How does a nanobody grip a surface that mixes exposed helix, loop backbone and charges of both signs? This site on D,D-heptose 1,7-bisphosphate phosphatase offers all three, and each polar group that a binder buries needs a partner to replace the water it loses.

Target: MADKISAVFLDRDGVVNKKIEMDYVKKWDEFEFLPDAISAIKLINDKNIPVYLITNQSGIGRGKMTQKALDIVHQKMGGALAKEGAHIDEIFVCPHAPEDNCDCRKPKPGLLLQAKEKYPEIDFKNSWFIGDSQIDVEAGKAVGCRTYLLKTSESLMKVVESLNL

Starting nanobody: QVQLQESGGGLVQAGGSLRLSCAASGSISDDYKNGWYRQAPGKQRELLASIVNGINKRYADSVKDRFTISRDNAKNTVYLQINSLKPEDTAVYYCNSRDLYTASSNDDYWGQGTQVTVSS

Structure prediction before any mutation:
């Protein structure tokens, strides 16, 4: 009996889209998909595995952008995904600055726990969390996910192909 | 902004079939996830099937061999074909629509439900 993967969790910045050093993606023209990110997401979709984003967006808490601005970025990201037959099943966002001491900001697992609360069928020990930072690995390990630390030299597509999905 | 109306429920003998329809006001196209749920008396609401992009379909294990979800974009309608019905399938069936990319807590839309009753 092959292991059945329950879900794939992805960080957004540095995994789906190009990270902006020392700043935030605040509007659509600042968002750039990383190579093969759309096709990697489509591959997961085609296996009927839900894909969730788990993202810290402290630009909101620091007053550098609004939740509405983030929603517009995500709606346009969704349109680009749909053109290729891909989708993300839900996006979980922590809007807080680090100094707010919230429960949801990675490396705390609060966003993953919100996902489990909404989708009780999620089985963390049969789920992957792919992120580009140690805070992603820590958050995933705190709930018992399998974790992958994506290197800047790696394609998300090649990583997803190498996983036992 | 989206209103959903289910239809197609009713009384059916065990082993029978029904096609449930969920007509939407407003767009439910490629940016939406559509689902069918059911709730039997005294039970929690249970996700049965979902569809994204008109093509990515998922089913609960309990129904995957008997139920089929589909979407007709031209009619703005989502269907659930429910076959080989059992008395245990008796419930109110609800459709759901959700904008995939909005973080708002009010982004889920629900219909009023349609009763399915399966006689033994």
């Amino acid at each position: 009996m092959a292991d059945k993967i329950s879900a794939v969790f992805l960080d957004r910045d540095g995994v789906v889209n190009k990270k902006i050093e020392m700043d935030y993606v605040k509007k659509w023209d600042e968002f750039e998909f990383l190579p093969d990110a759309i096709s990697a997401i489509k591959l997961i979709n085609d296996k009927n595995i839900p894909v969730y984003l788990i993202t810290n967006q402290s630009g909101i808490g620091r007053g550098k952008m609004t939740q509405k601005a983030l929603d517009i970025v995500h709606q346009k990201m969704g349109g680009a995904l749909a053109k290729e037959g891909a989708h993300i099943d839900e996006i979980f966002v922590c809007p807080h600055a680090p100094e707010d001491n919230c429960d949801c900001r990675k490396p705390k697992p609060g966003l993953l726990l919100q996902a489990k609360e909404k989708y009780p069928e999620i089985d963390f020990k049969n789920s992957w969390f792919i992120g580009d930072s140690q805070i992603d690995v820590e958050a995933g390990k705190a709930v018992g996910c399998r974790t992958y630390l994506l290197k800047t030299s790696e394609s998300l597509m090649k990583v997803v192909e190498s996983l036992n999905l | 902004q989206v209103q959903l109306q289910e239809s197609g429920g009713g009384l059916v003998q065990a082993g029978g079939s029904l096609r449930l329809s969920c007509a939407a006001s407003g767009s439910i196209s490629d940016d939406y996830k559509n689902g069918w749920y059911r709730q039997a008396p005294g039970k929690q609401r249970e996700l049965l099937a979902s569809i994204v992009n008109g093509i990515n379909k998922r089913y609960a294990d309990s129904v995957k061999d008997r139920f089929t979800i589909s979407r007709d974009n031209a009619k703005n309608t989502v269907y659930l074909q429910i076959n080989s019905l059992k008395p245990e399938d008796t419930a109110v069936y609800y459709c759901n629509s959700r904008d995939l990319y909005t973080a708002s807590s009010n982004d889920d839309y629900w219909g009023q439900g349609t009763q399915v009753t399966v006689s033994s």

All structures here come from modelling, and their binding outcomes are computed rather than measured. Numbering is sequential along each chain, not by an antibody scheme. Each round mutates the reference, the best nanobody so far.

## Round 1

In the binder's CDR2, Asn53 hydrogen-bonds to the backbone of target Ala86, while Asn56 touches and hydrogen-bonds to target His87. Would Asn53Gly+Asn56Ile count as affinity maturation?

Result: No, it erodes predicted affinity. The variant has no reliable pose. Lost hydrogen bonds may be responsible, but neither mutation is tested alone.

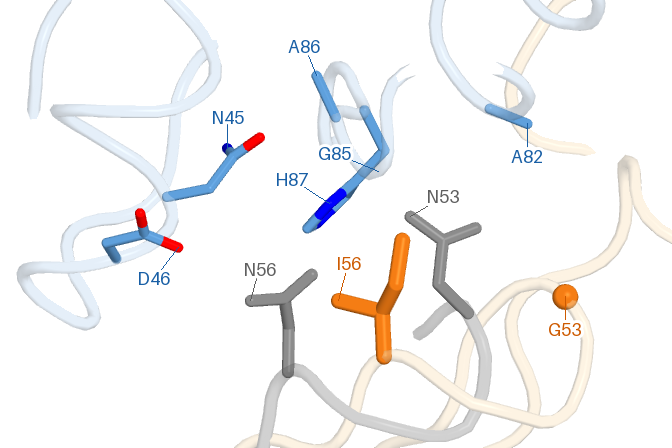
Asn53Gly+Asn56Ile near target Ala86 and His87, with old side chains gray, new ones orange and target residues blue. Each close-up shows one of several predicted models, with close polar atoms joined by dashes; only those that persist from model to model count as bonds in the text.

## Round 2

Binder Arg58 lies against target Asn48 and Pro50, hydrogen-bonds to the Ile49 backbone and forms a salt bridge with Asp89. Is binding up, down or flat after Arg58Asn?

Result: Down, by prediction. The new contacts are uncertain, but short, neutral asparagine cannot supply that salt bridge.

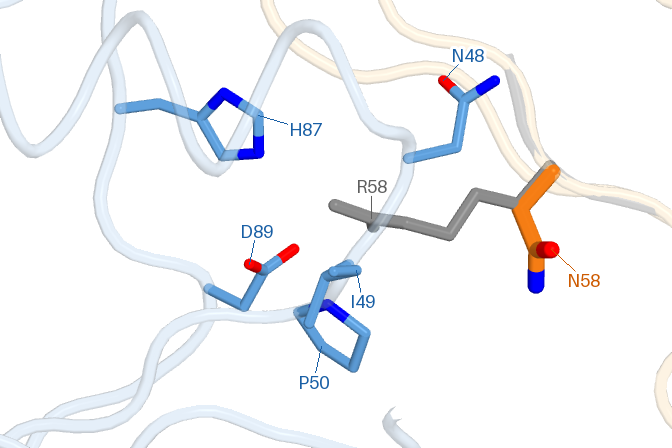
Arg58Asn laid onto the reference pose, near target Asn48, Pro50 and Asp89.

## Round 3

Binder Lys33, in CDR1, shares target Asp89 with binder Arg58 as a salt-bridge partner. Does Lys33His+Arg58Glu enhance affinity over the reference?

Result: No, predicted affinity is diminished. No dependable pose emerges; plausibly, removing positive charges and adding a carboxylate suits Asp89 poorly.

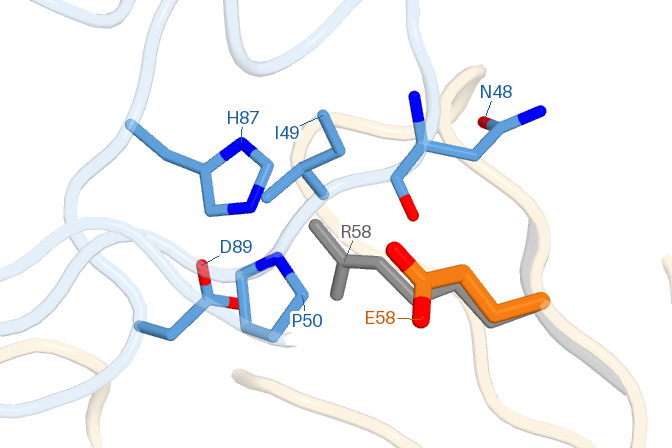
Arg58Glu laid onto the reference pose, near target Asn48, Pro50 and Asp89.

## Round 4

Binder Lys33 pairs with target Asp89, while Thr102, in CDR3, touches target Asp71 and hydrogen-bonds to Gln75. What verdict describes the predicted binding consequence of Lys33Arg+Thr102Ile?

Result: Improvement. This variant becomes the reference. Arg33 hydrogen-bonds to target Tyr119 in place of the salt bridge, Ile102 rests against target Asp71 and Gln75, and binder Leu100 gains contact with target His87. Either arginine's reach or isoleucine's larger nonpolar surface could explain the gain.

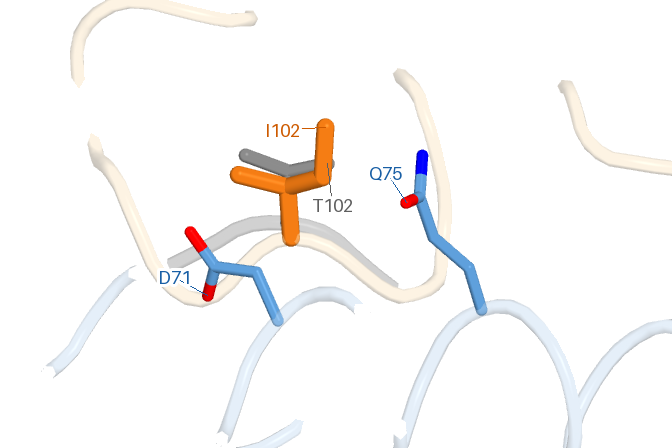
Thr102Ile beside target Asp71 and Gln75.

## Round 5

Binder Asn56 touches target His87. Binder Tyr101 nestles against the target helix at His74, Met77, Gly78 and Leu81, and against Ile88, whose backbone it hydrogen-bonds. Does Asn56Tyr+Tyr101Asn leave affinity intact?

Result: No, predicted affinity drops sharply. The pose is unresolved. Losing the ring at 101 probably costs packing, though added bulk at 56 may contribute.

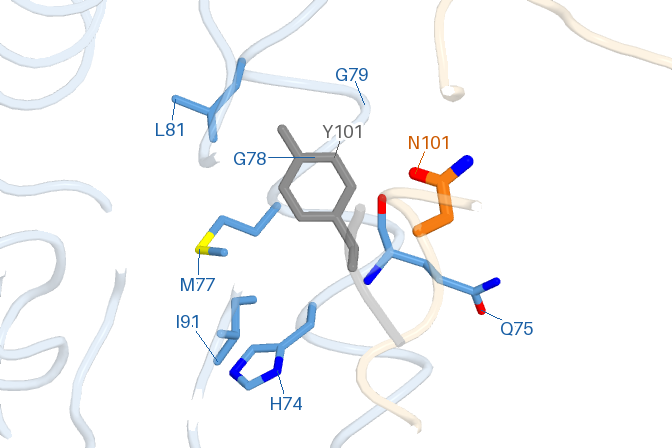
Tyr101Asn laid onto the reference pose, near target His74, Met77, Gly78 and Leu81.

## Round 6

Binder Arg98 forms a salt bridge with target Glu90 and hydrogen-bonds to Tyr119 and the Asp89 backbone, close to the target's like-charged Lys118. Is Arg98Tyr worth pursuing for binding?

Result: No, it is predicted to bind far worse. Tyrosine cannot be placed reliably, but losing the positive charge facing Glu90 is a likely cause.

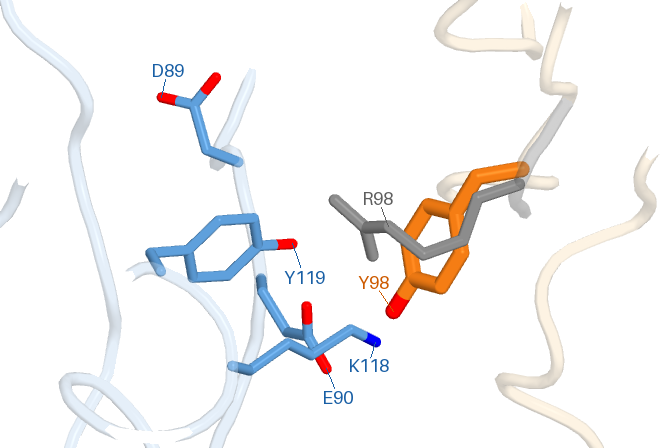
Arg98Tyr laid onto the reference pose, near target Asp89, Glu90, Lys118 and Tyr119.

## Round 7

Binder Asp99 grazes target Gln75, while binder Tyr101 covers the helix around target Gly78. Would Asp99Asn+Tyr101His mature affinity?

Result: No, it severely erodes predicted affinity. There is no trustworthy pose, but histidine's smaller, more polar ring may fill tyrosine's place poorly.

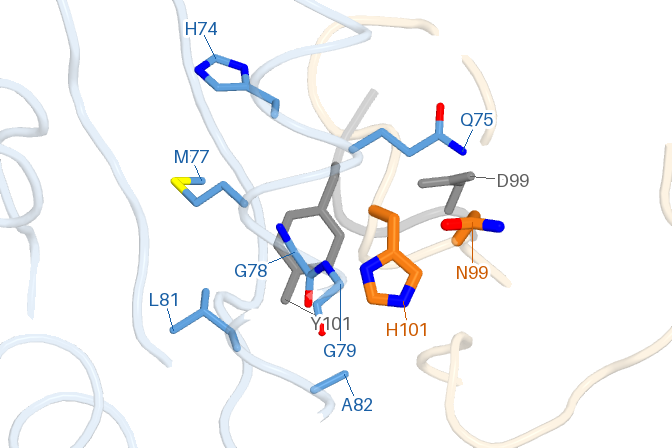
Asp99Asn+Tyr101His near target His74, Gln75, Met77 and Gly78.

## Round 8

Binder Arg58 rests on target Asn48 and Pro50, and binder Leu100 on target His87 and Asp89. Does Arg58His+Leu100Val send binding up, down or nowhere?

Result: Far down, in the prediction. The new contacts are unknown, though both replacements are shorter and may fail to reach the target loops.

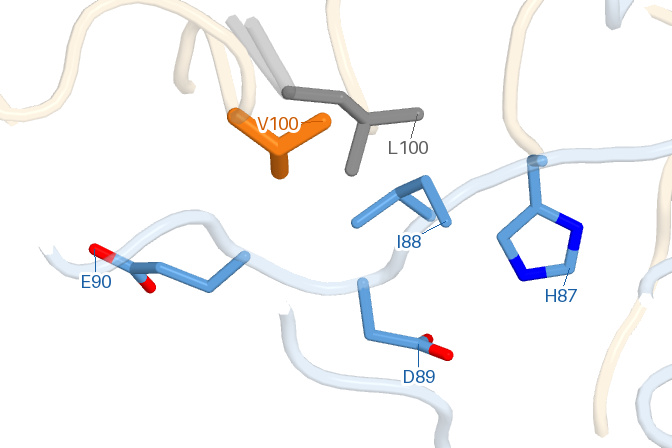
Leu100Val near target His87, Ile88, Asp89 and Glu90.

## Round 9

Binder Asp99 only brushes target Gln75, as binder Ala103 does target Gln67, Asp71 and Val93. Does Asp99Phe+Ala103Gly show enhanced affinity over the reference?

Result: No, computed affinity is greatly diminished. The pose is uncertain, and such faint original contacts do not explain the loss. A change in CDR3 shape is one possibility.

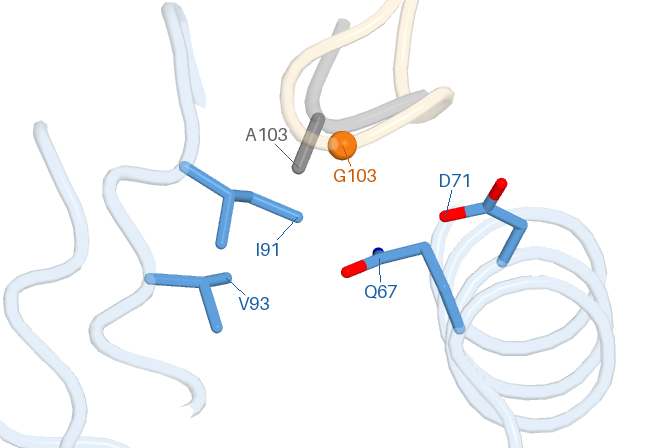
Ala103Gly near target Gln67, Asp71, Ile91 and Val93.

## Round 10

Binder Tyr101 combines helix packing with a hydrogen bond to the backbone of target Ile88. What is the binding consequence of Tyr101Trp?

Result: Decline, predicted to be steep. No convincing pose appears. This lone mutation suggests that aromatic character is not enough: tryptophan may be too large, and it lacks the hydroxyl.

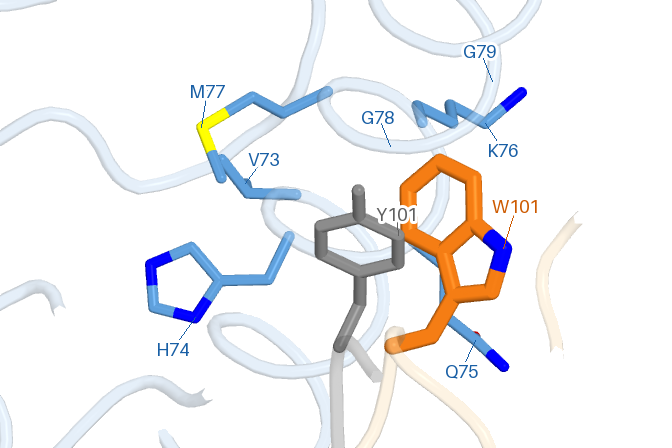
Tyr101Trp laid onto the reference pose, near target His74, Met77 and Gly78.

## Round 11

Binder Lys57 skims target Asn48, while binder Arg58 leans on target Asn48 and Pro50. Does affinity survive Lys57Thr+Arg58Gly intact?

Result: No, predicted affinity falls heavily. The geometry is undetermined, but glycine removes the side chain at 58 and may also loosen CDR2.

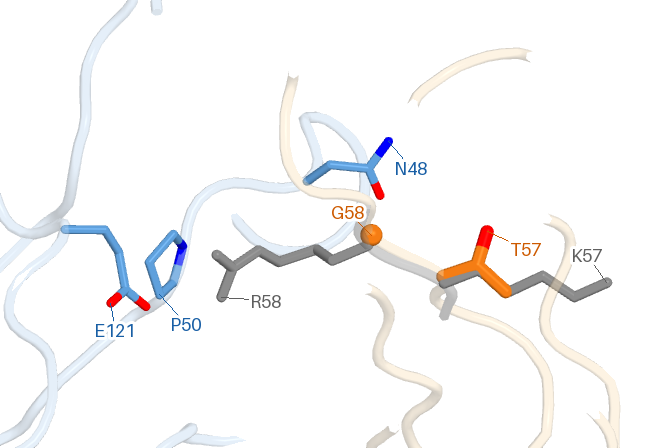
Lys57Thr+Arg58Gly laid onto the reference pose, near target Asn48, Pro50 and Glu121.

## Round 12

Binder Tyr101 hydrogen-bonds to the backbone of target Ile88, and binder Asp108 forms a salt bridge with target Lys118. Is Tyr101Phe+Asp108Ser worth pursuing?

Result: No, it is expected to bind much worse. The model offers no firm pose. A hydroxyl and a negative charge disappear together, and either loss could matter.

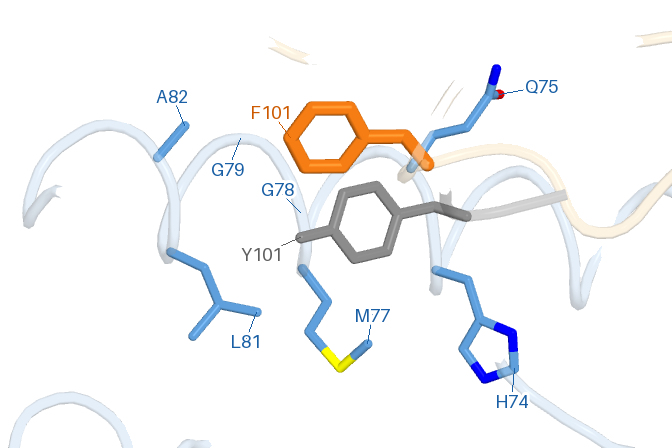
Tyr101Phe laid onto the reference pose, near target His74, Met77, Gly78 and Leu81.

## Round 13

Binder Asn56 touches target His87, while binder Arg98 engages target Asp89, Glu90 and Tyr119. Is Asn56Ile+Arg98Lys an affinity-maturing change?

Result: No, predicted affinity erodes badly. The new contacts cannot be assigned. Lysine keeps the charge, so the cost may lie in branched isoleucine at 56, lost arginine hydrogen bonds, or the combination.

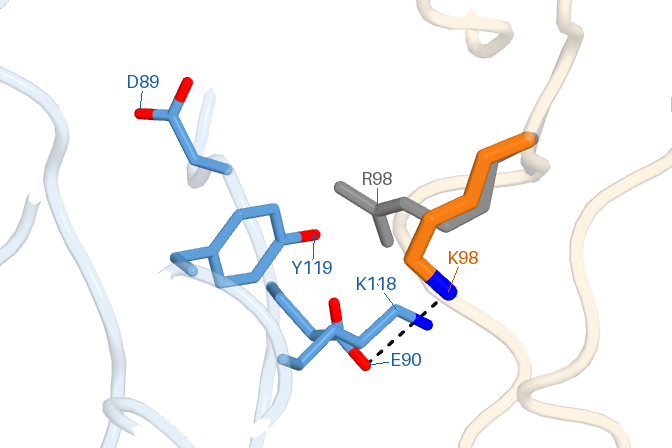
Arg98Lys near target Asp89, Glu90, Lys118 and Tyr119.

## Round 14

Binder Asp99 makes only glancing contact with target Gln75. Up, down or flat: where does binding go after Asp99Asn alone?

Result: Up, by prediction, making this the reference. Asn99 has no consistent target contact, yet binder Asp30 and Asn53 now touch target Ala82, while binder Arg58 leaves target Pro50. Removing the charge may help indirectly, by shifting how the loops sit. This also points to Tyr101His as the likely problem in round 7.

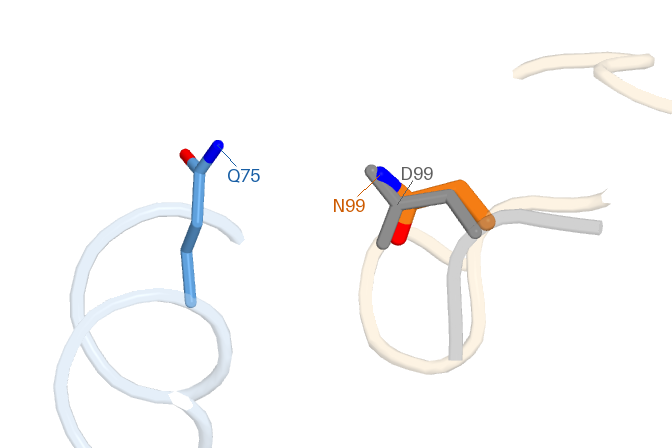
Asp99Asn near target Gln75.

## Round 15

Binder Val52 sits against target His87, and binder Lys57 just reaches target Asn48. Does Val52Leu+Lys57Asn enhance affinity over the reference?

Result: No, modelled affinity is much diminished. Both positions keep their contacts, and binder Arg58 regains target Pro50. However, binder Asp30 and Asn53 lose target Ala82, and Asn53 loses its hydrogen bond to target Ala86. The larger leucine may push these residues away, though its effect is not isolated.

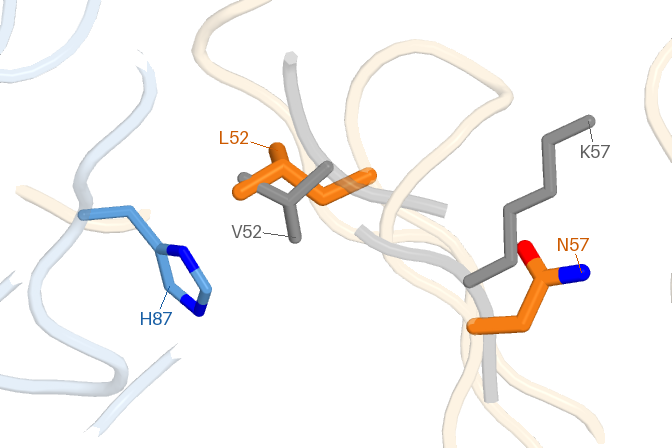
Val52Leu+Lys57Asn with target His87.

## Round 16

Binder Arg98 pairs with target Glu90 near Lys118, and the backbone of binder Ala103 now hydrogen-bonds to target Asp71. Which word sums up the predicted effect of Arg98Lys+Ala103Thr?

Result: Improvement. Both mutations are kept. Lys98 retains the salt bridge and lies against Glu90. Thr103 keeps the backbone bond, adds a hydrogen bond to target Gln67 and touches target Ile91 and Val93. Binder Tyr101 trades packing with target Ile88 for Gln75. Threonine's hydroxyl and methyl seem to suit this mixed patch, but neither mutation can take sole credit.

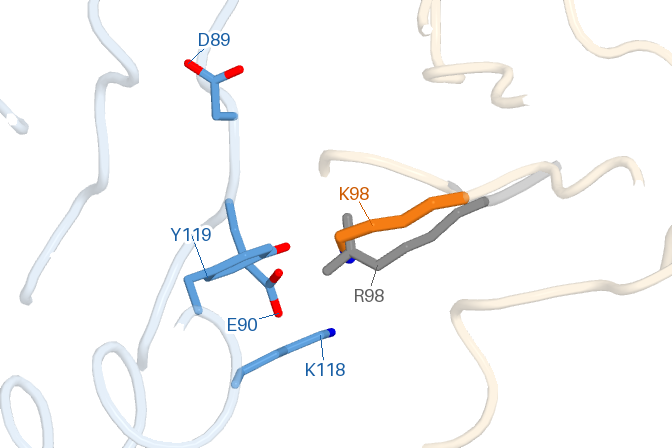
Arg98Lys beside target Asp89, Glu90, Lys118 and Tyr119.

## What the target wants

The best design carries Lys33Arg+Arg98Lys+Asp99Asn+Thr102Ile+Ala103Thr. It is predicted to bind far better than the start, with moderate confidence in its modelled interface.

Final nanobody: QVQLQESGGGLVQAGGSLRLSCAASGSISDDYRNGWYRQAPGKQRELLASIVNGINKRYADSVKDRFTISRDNAKNTVYLQINSLKPEDTAVYYCNSKNLYITSSNDDYWGQGTQVTVSS

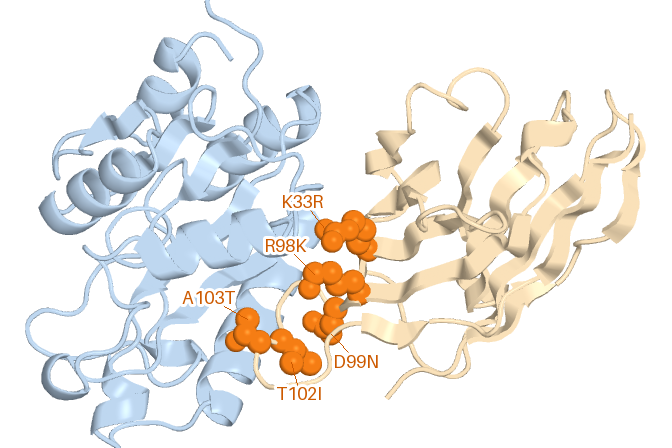
The final complex, with the target pale blue, the binder pale orange and side chains that differ from the start as orange spheres.

The predictions favor an interface centred on the binder's CDR3, with Tyr101 lying along the target helix and bonding to the backbone of target Ile88. Around it, the best design has nonpolar Leu100 and Ile102, neutral Asn99 and a small, partly polar Thr103.

They also favor complementary charges: binder Arg33 and Arg58 both pair with target Asp89 in the final model, a positive residue at binder position 98 faces target Glu90, and binder Asp108 meets target Lys118. In CDR2, compact Val52, Asn53 and Asn56 fit the target surface around Ala82, Ala86 and His87.

The predictions argue against replacing binder Tyr101, even with another aromatic, shortening Arg58, or removing the charge at 98. Extra bulk at binder positions 52 and 56 also looks unfavorable, although that evidence comes only from paired mutations.